Target, a SinR family protein from Hyphomicrobiales (possibly just one domain of it): MPLYMIGYDLHPSEGEKYGDLYTALEAIGSGGYWDCLDSTWLVITEKTPTQIRDELERYLKEGDRLLVMRYGEGAAWHGFKDDCQTWLEDNLNVQKP

Starting nanobody: QVQLQESGGGLVQAGGSLRLSCAASGIDISDYHNAWYRQTPGKQRERIAIILRRNITVYVDSVKGRFTISRDDAKNTMYLQMNSLIPEDTAVYYCNLQSMSSPAGDQFWGRGTQVTVSS

Backbone model:
Amino acid sequence: MPLYMIGYDLHPSEGEKYGDLYTALEAIGSGGYWDCLDSTWLVITEKTPTQIRDELERYLKEGDRLLVMRYGEGAAWHGFKDDCQTWLEDNLNVQKP
Amino acid sequence: QVQLQESGGGLVQAGGSLRLSCAASGIDISDYHNAWYRQTPGKQRERIAIILRRNITVYVDSVKGRFTISRDDAKNTMYLQMNSLIPEDTAVYYCNLQSMSSPAGDQFWGRGTQVTVSS
């Protein structure tokens, strides 16, 4: 099942304005999701990048940005702990001890 | 050991208000998505409010504008302010902590508190 990195730049004047976006991200991640960065989710889904973009863009405002990129291989990270770190170790190929 | 303890439930007349509290021990609620669920007999438990990262709150339509989820990180406690209650709000209410990553993440539940709204 494909894994995607979804990055965004949002203009949150009121946090609840983007509640529907975050609900959609959670739903897209039917195979799993990772919400441990301020502007990035990882999601596991059978959807294509185009389907993901189309589903999310309806919740974006003027000036917002979105990038959907399929994870191939090659990852490194710093500063995560607990479930946030464990998820990366379990799902990304380059975390081998 | 992780414990979540709800309080503040009870009987209230329609149009009234209640404030539910969920005190956590053995876990830091700021590391998790904080949520309230409710369940009526014979139905599946429903998530009605959640606090995501950056204090973003999301509500189901049936409670939006009437209920407010909040948390106090210093007291390690989350809250649900319930206003303008109607008989359809009668249910067992559960607090929940869920990992910010899923499905591999941990999930913790309170024991539940009964809310009964009389007409």

The site spans the target's strand around Tyr33 and Trp34, the loop from Asp35 to Asp38, and helices carrying Tyr22, Glu26, Asp83 and Trp87. It is rich in acidic and aromatic side chains. The binder's CDR2 starts out against Tyr22 and the loop, and its CDR3 against the strand, Asp83 and Trp87. Numbering is sequential along each chain, not an antibody scheme.

All structures and outcomes here come from prediction, and none has been measured. Each step makes substitutions in the binder and is compared with the parent sequence, the best design up to that point.

Step 1, Ser101→Trp in CDR3, is predicted to be strongly deleterious. The serine lies against target Trp34 and Trp87 and hydrogen-bonds to the backbone of Asp83. With tryptophan, no reliable complex emerges, probably because the indole ring needs more room than this spot offers.

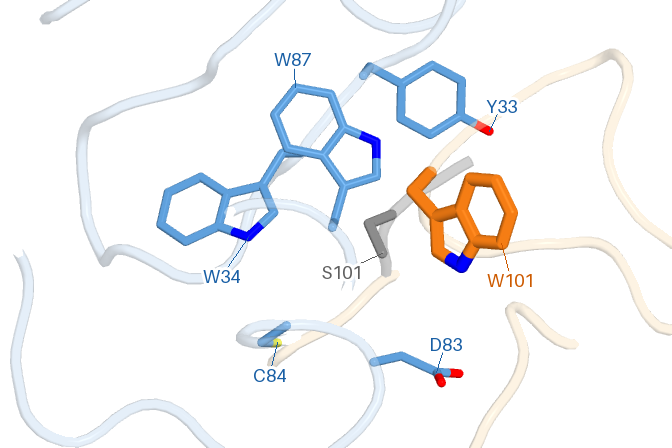
Ser101→Trp near target Trp34, Asp83 and Trp87, with the old side chain gray, the new one orange and target residues blue. The close-ups each come from a single predicted structure, whose polar contacts are dashed; the text follows the consensus of the predictions, so the two can differ.

Step 2, Asp28→Ile in CDR1, is predicted to be neutral. Neither residue makes lasting contact with the target, which likely explains why trading a charge for a hydrocarbon matters so little. Asp28 stays.

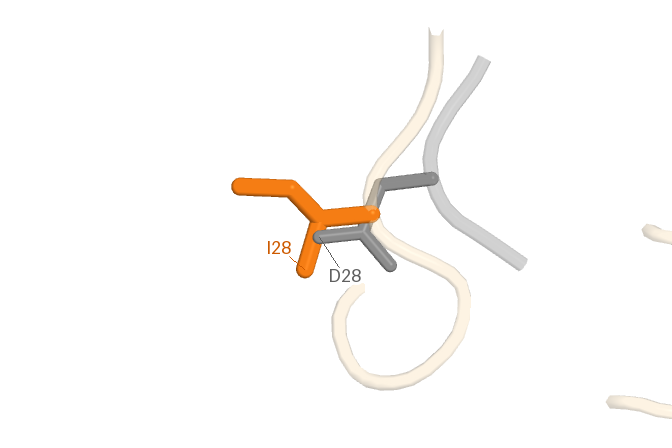
Asp28→Ile, with no target residue near enough to draw.

For step 3, Arg53→Met + Arg54→Lys + Ser101→Asn, the prediction is strongly deleterious. Both CDR2 arginines form salt bridges with target Asp38 in the parent sequence, and the variant cannot be placed with confidence. Losing a positive charge and crowding position 101 are both plausible causes, but this step cannot separate them.

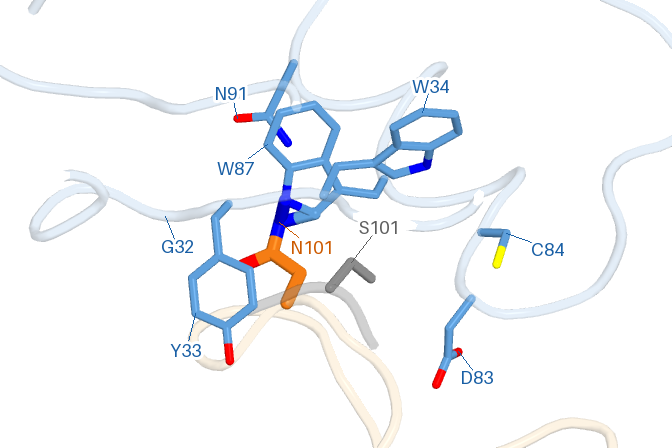
Ser101→Asn beside target Trp34, Asp83 and Trp87.

Step 4, Ser101→Ala, is predicted to be beneficial and gives a new parent sequence. The hydrogen bond to the target's Asp83 backbone goes, and alanine rests against Asp83 and Trp87. A methyl group seems to suit this aromatic neighborhood better than a hydroxyl, which is costly to take out of water. The gain comes even though binder Arg54 loses its salt bridge to target Asp38.

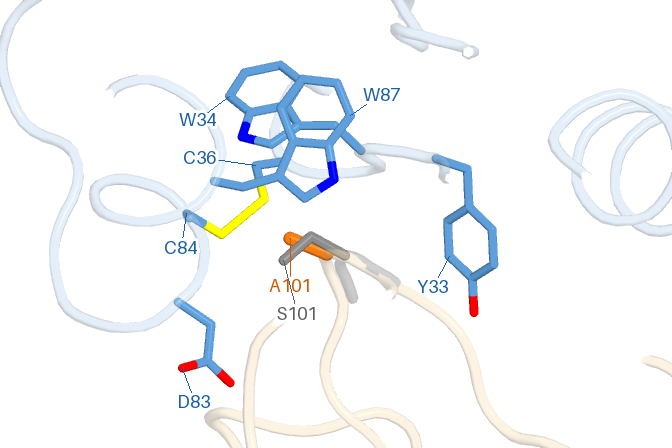
Ser101→Ala among target Trp34, Asp83 and Trp87.

Step 5 combines Leu52→Phe + Met100→Phe + Pro103→Ile and is predicted to be beneficial, so all three carry forward. Leucine touches only target Tyr22, whereas Phe52 also reaches Thr23 and Glu26. Phe100 keeps the backbone hydrogen bond to target Asp35, and Ile103, like proline, only grazes Gly31, Gly32 and Trp87. Binder Arg54 regains its salt bridge, while Arg53 leaves target Leu37. Broader packing by Phe52 is an attractive explanation, though it is not tested alone.

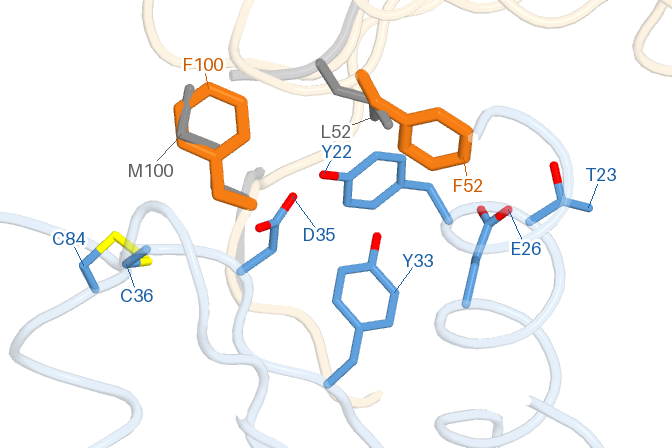
Met100→Phe and Leu52→Phe with target Tyr22, Thr23, Glu26, Asp35 and Cys84.

Step 6, Arg53→Gly + Ser99→Asp + Ser102→Met, is predicted to be strongly deleterious, and no dependable binding arrangement is found. Glycine cannot replace the arginine's salt bridge to target Asp38. Asp99 would also put a negative charge where serine hydrogen-bonds to target Asp83. Either could hurt, and the role of Met102 is unknown.

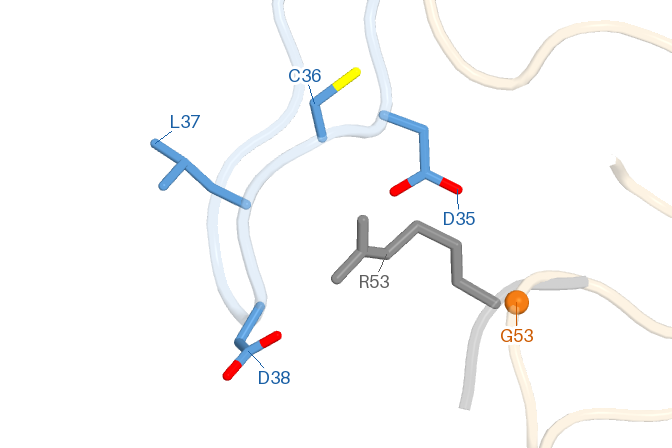
Arg53→Gly, overlaid on the earlier design's pose, near target Asp35, Cys36, Leu37 and Asp38.

In step 7, Phe52→Arg + Val58→Leu + Ser102→Tyr is predicted to be deleterious. Arg52 forms salt bridges with target Glu26 and Asp35, Leu58 extends to Glu16, and Tyr102 retains the backbone bond to Tyr33. However, binder His33 loses its hydrogen bond to target Asp35, perhaps displaced by the arginine. The contacts do not clearly explain the decline, but new salt bridges evidently guarantee nothing.

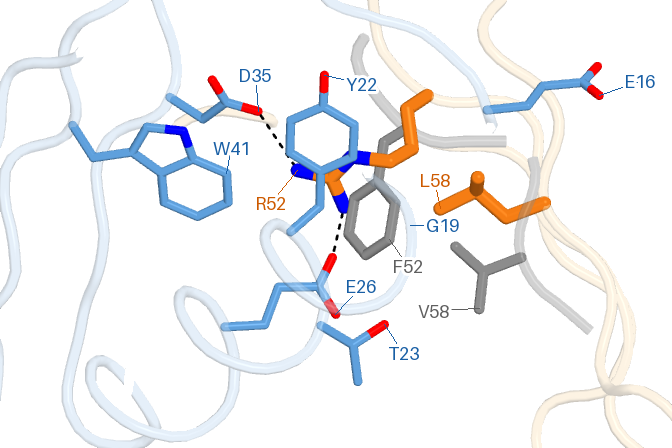
Phe52→Arg and Val58→Leu with target Glu16, Gly19, Tyr22, Glu26 and Asp35.

Step 8, Tyr32→Phe in CDR1, is predicted to be neutral. Tyrosine only brushes target Asp83 and phenylalanine makes no consistent contact, so the hydroxyl appears to contribute little. The parent sequence is unchanged.

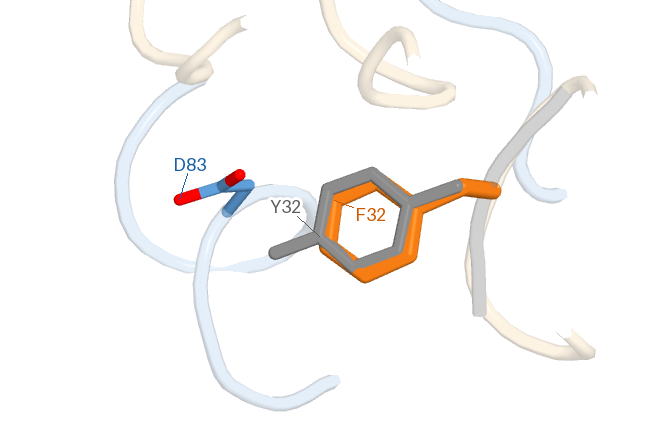
Tyr32→Phe near target Asp83.

Step 9, Ala101→Asn, is predicted to be strongly deleterious. Both residues sit against target Trp34 and Trp87 in this background, so the partners alone do not explain it. A larger, polar amide is presumably a poor fit beside these rings. This substitution may also have been enough to account for step 3.

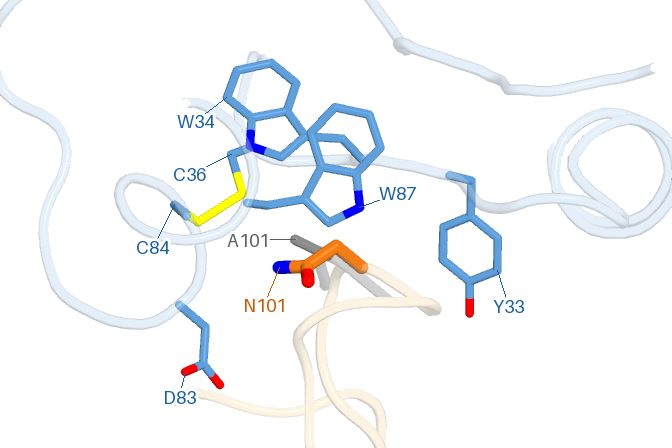
Ala101→Asn beside target Trp34 and Trp87.

With Ser102→Gln, step 10 is predicted to be neutral, and serine stays. Both residues lie against target Tyr33 and pair with it backbone to backbone, an interaction that needs no particular side chain.

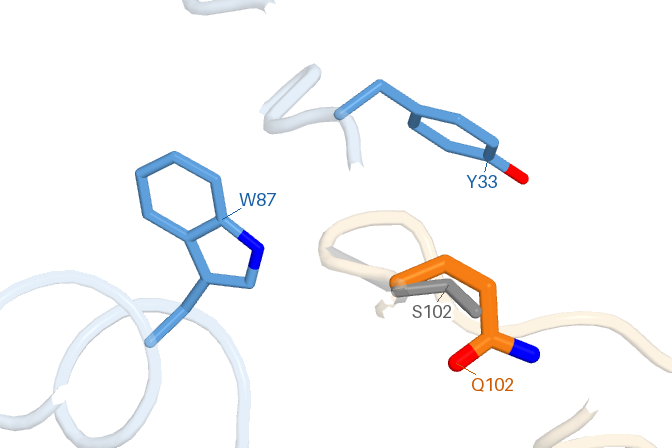
Ser102→Gln near target Tyr33 and Trp87.

Step 11, Val58→Ala in CDR2, is predicted to be beneficial and becomes the parent sequence. Either residue touches target Gly19, but with alanine, binder Lys64 gains a salt bridge to target Asp20 and binder Asp106 a backbone hydrogen bond to target Asp83. Binder Ala101 loses contact with target Trp34. The smaller side chain may let the nanobody settle closer to the helix at Gly19.

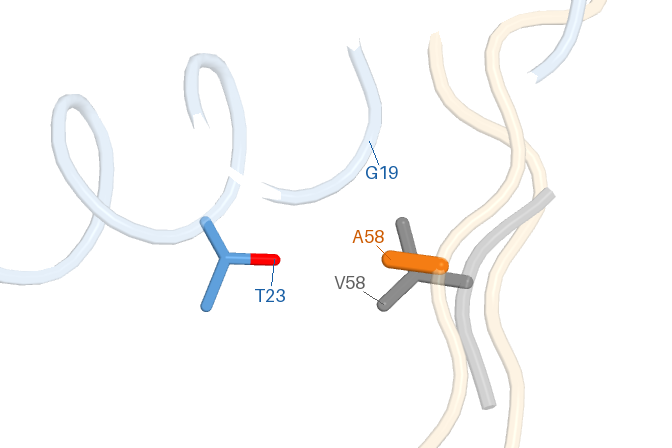
Val58→Ala facing target Gly19 and Thr23.

Step 12, the reversion Ile103→Pro, is predicted to be neutral. Isoleucine by now rests on target Trp87, while proline only skims it, and binder Ser102 loses a hydrogen bond to the target's Tyr33 backbone. Ile103 is kept, but the result suggests that the gain in step 5 owes more to one or both phenylalanines.

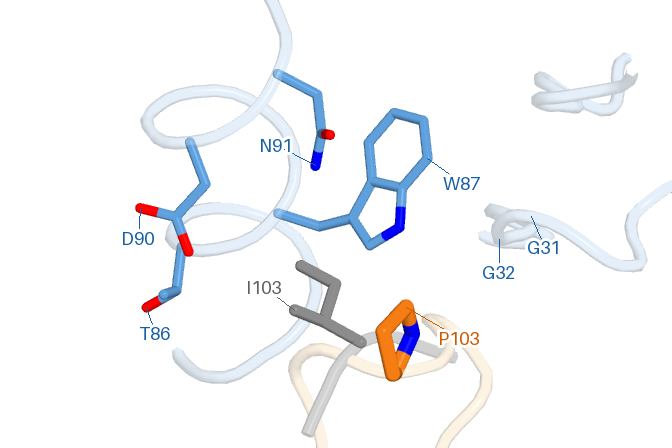
Ile103→Pro near target Gly31, Gly32 and Trp87.

The prediction for step 13, Ser99→Glu + Ala101→Ile + Ile103→Leu, is deleterious. Glu99 replaces a hydrogen bond to target Asp83 with a nearby like charge. Ile101 adds contact with target Trp34, but Leu103 drifts off Trp87, and binder Phe100 and Asp106 lose their contacts with target Cys84 and Asp83. Repulsion and excess bulk could both be unseating CDR3.

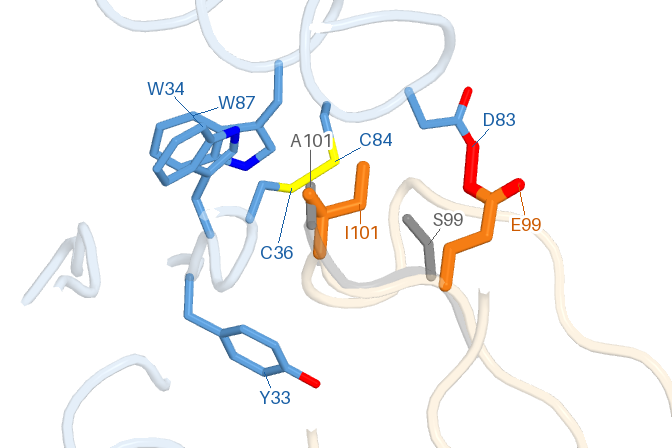
Ala101→Ile and Ser99→Glu with target Trp34, Asp83, Cys84 and Trp87.

Step 14, His33→Leu + Phe100→Arg + Asp106→Tyr, is predicted to be strongly deleterious. Leucine cannot make the histidine's hydrogen bond to target Asp35 and touches target Tyr33 instead. Arg100 keeps the backbone bond to Asp35 but gives up the packing on Cys84. Tyr106 removes a like charge near target Asp83, along with the backbone hydrogen bond to it. Any of these losses could matter.

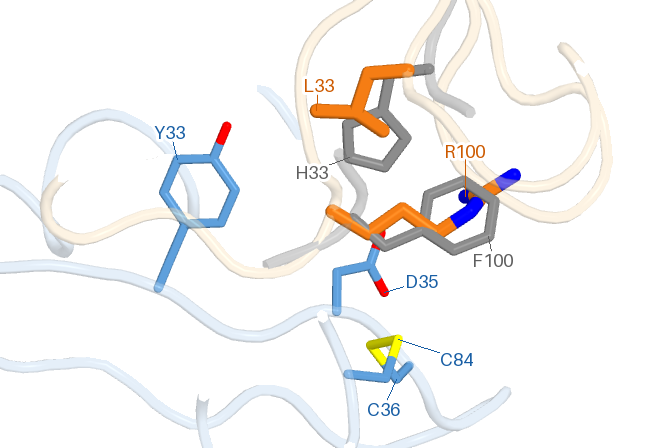
Phe100→Arg and His33→Leu with target Tyr33, Asp35 and Cys84.

Step 15 makes Arg54→Thr + Ala101→Gly + Gly105→Ser and is predicted to be strongly deleterious. Thr54 hydrogen-bonds to target Tyr22 but lacks the arginine's salt bridge to Asp38 and backbone bond to Gly15. Gly101 no longer packs against target Asp83 or Trp87, and Ser105 loses a marginal contact with Asp83. Binder Arg53 and Phe100 also lose their bonds to target Asp38 and Asp35. Both loops seem to loosen, with no single substitution clearly responsible.

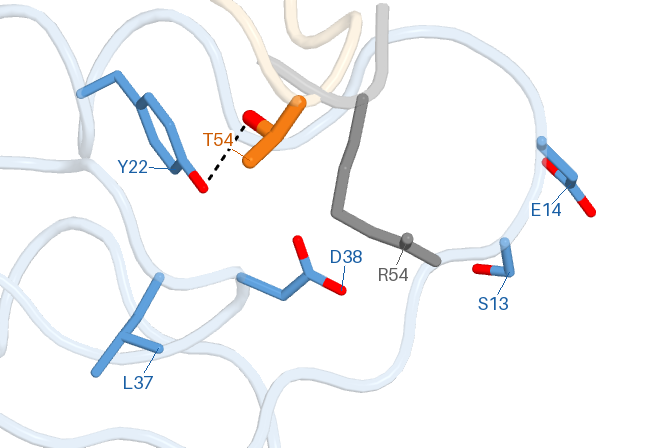
Arg54→Thr near target Glu14, Tyr22 and Asp38.

Step 16, Arg53→Tyr, is predicted to be deleterious. The ring lies against target Cys36 and Leu37, but the contact with Asp35 and the salt bridge to Asp38 are gone. With no other substitution involved, this is the clearest hint that the acidic loop prefers a positive partner here.

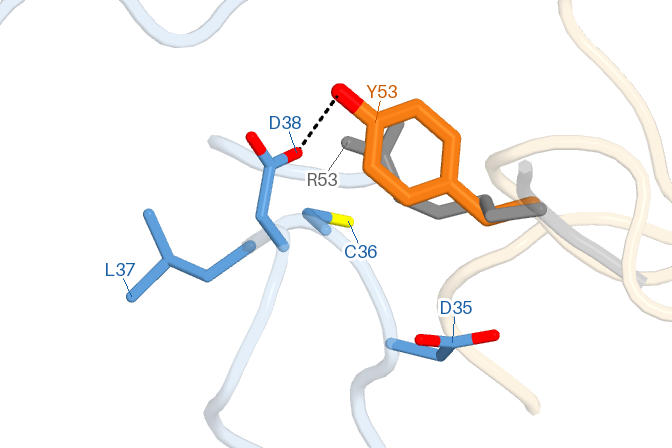
Arg53→Tyr against target Asp35, Cys36, Leu37 and Asp38.

In step 17, Ile56→Val in CDR2 is predicted to be neutral. Valine keeps the packing on target Tyr18 and Tyr22 and gives up only Glu14, a contact that appears dispensable. Isoleucine is retained.

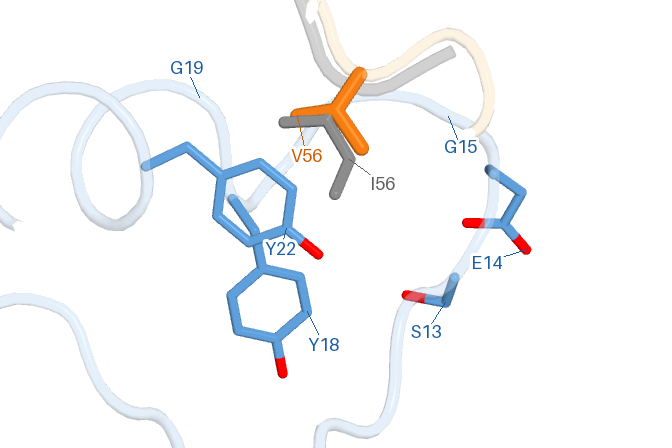
Ile56→Val near target Glu14, Tyr18 and Tyr22.

The best design overall comes from step 11 and carries Leu52→Phe + Val58→Ala + Met100→Phe + Ser101→Ala + Pro103→Ile. It is predicted to be far better than the start, with a confidently modelled interface.

Final sequence: QVQLQESGGGLVQAGGSLRLSCAASGIDISDYHNAWYRQTPGKQRERIAIIFRRNITAYVDSVKGRFTISRDDAKNTMYLQMNSLIPEDTAVYYCNLQSFASIAGDQFWGRGTQVTVSS

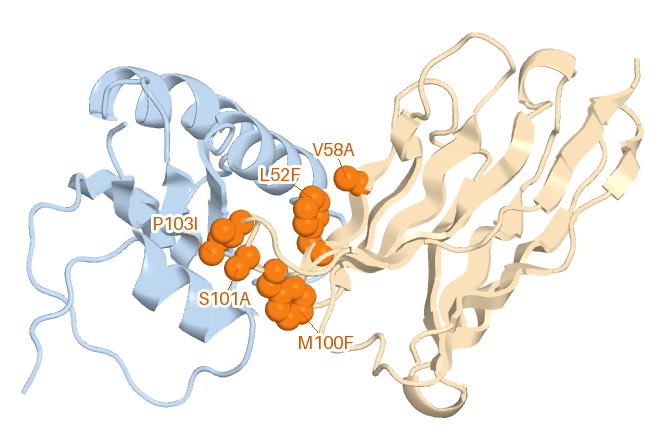
The final complex, with the target pale blue, the binder pale orange and side chains that differ from the start as orange spheres.

For this target, the predictions favor a CDR3 whose backbone pairs with target Asp35 and Tyr33 through binder positions 100 and 102, with alanine at 101 against target Trp87. In CDR2 they favor arginine at 53 for target Asp38, alanine at 58 opposite Gly19, and isoleucine or valine at 56 on Tyr18 and Tyr22. Phe52, Phe100, Arg54, His33 and Ser99 also look worth keeping in the binder, though they are only ever changed alongside other residues. Binder positions 28, 32, 102 and 103 tolerate the single substitutions tried.

The predictions argue most clearly against tryptophan or asparagine at binder position 101 and against giving up Arg53. More tentatively, avoid glycine or isoleucine at 101, an acid at 99 facing target Asp83, and changes that break binder His33's hydrogen bond to target Asp35.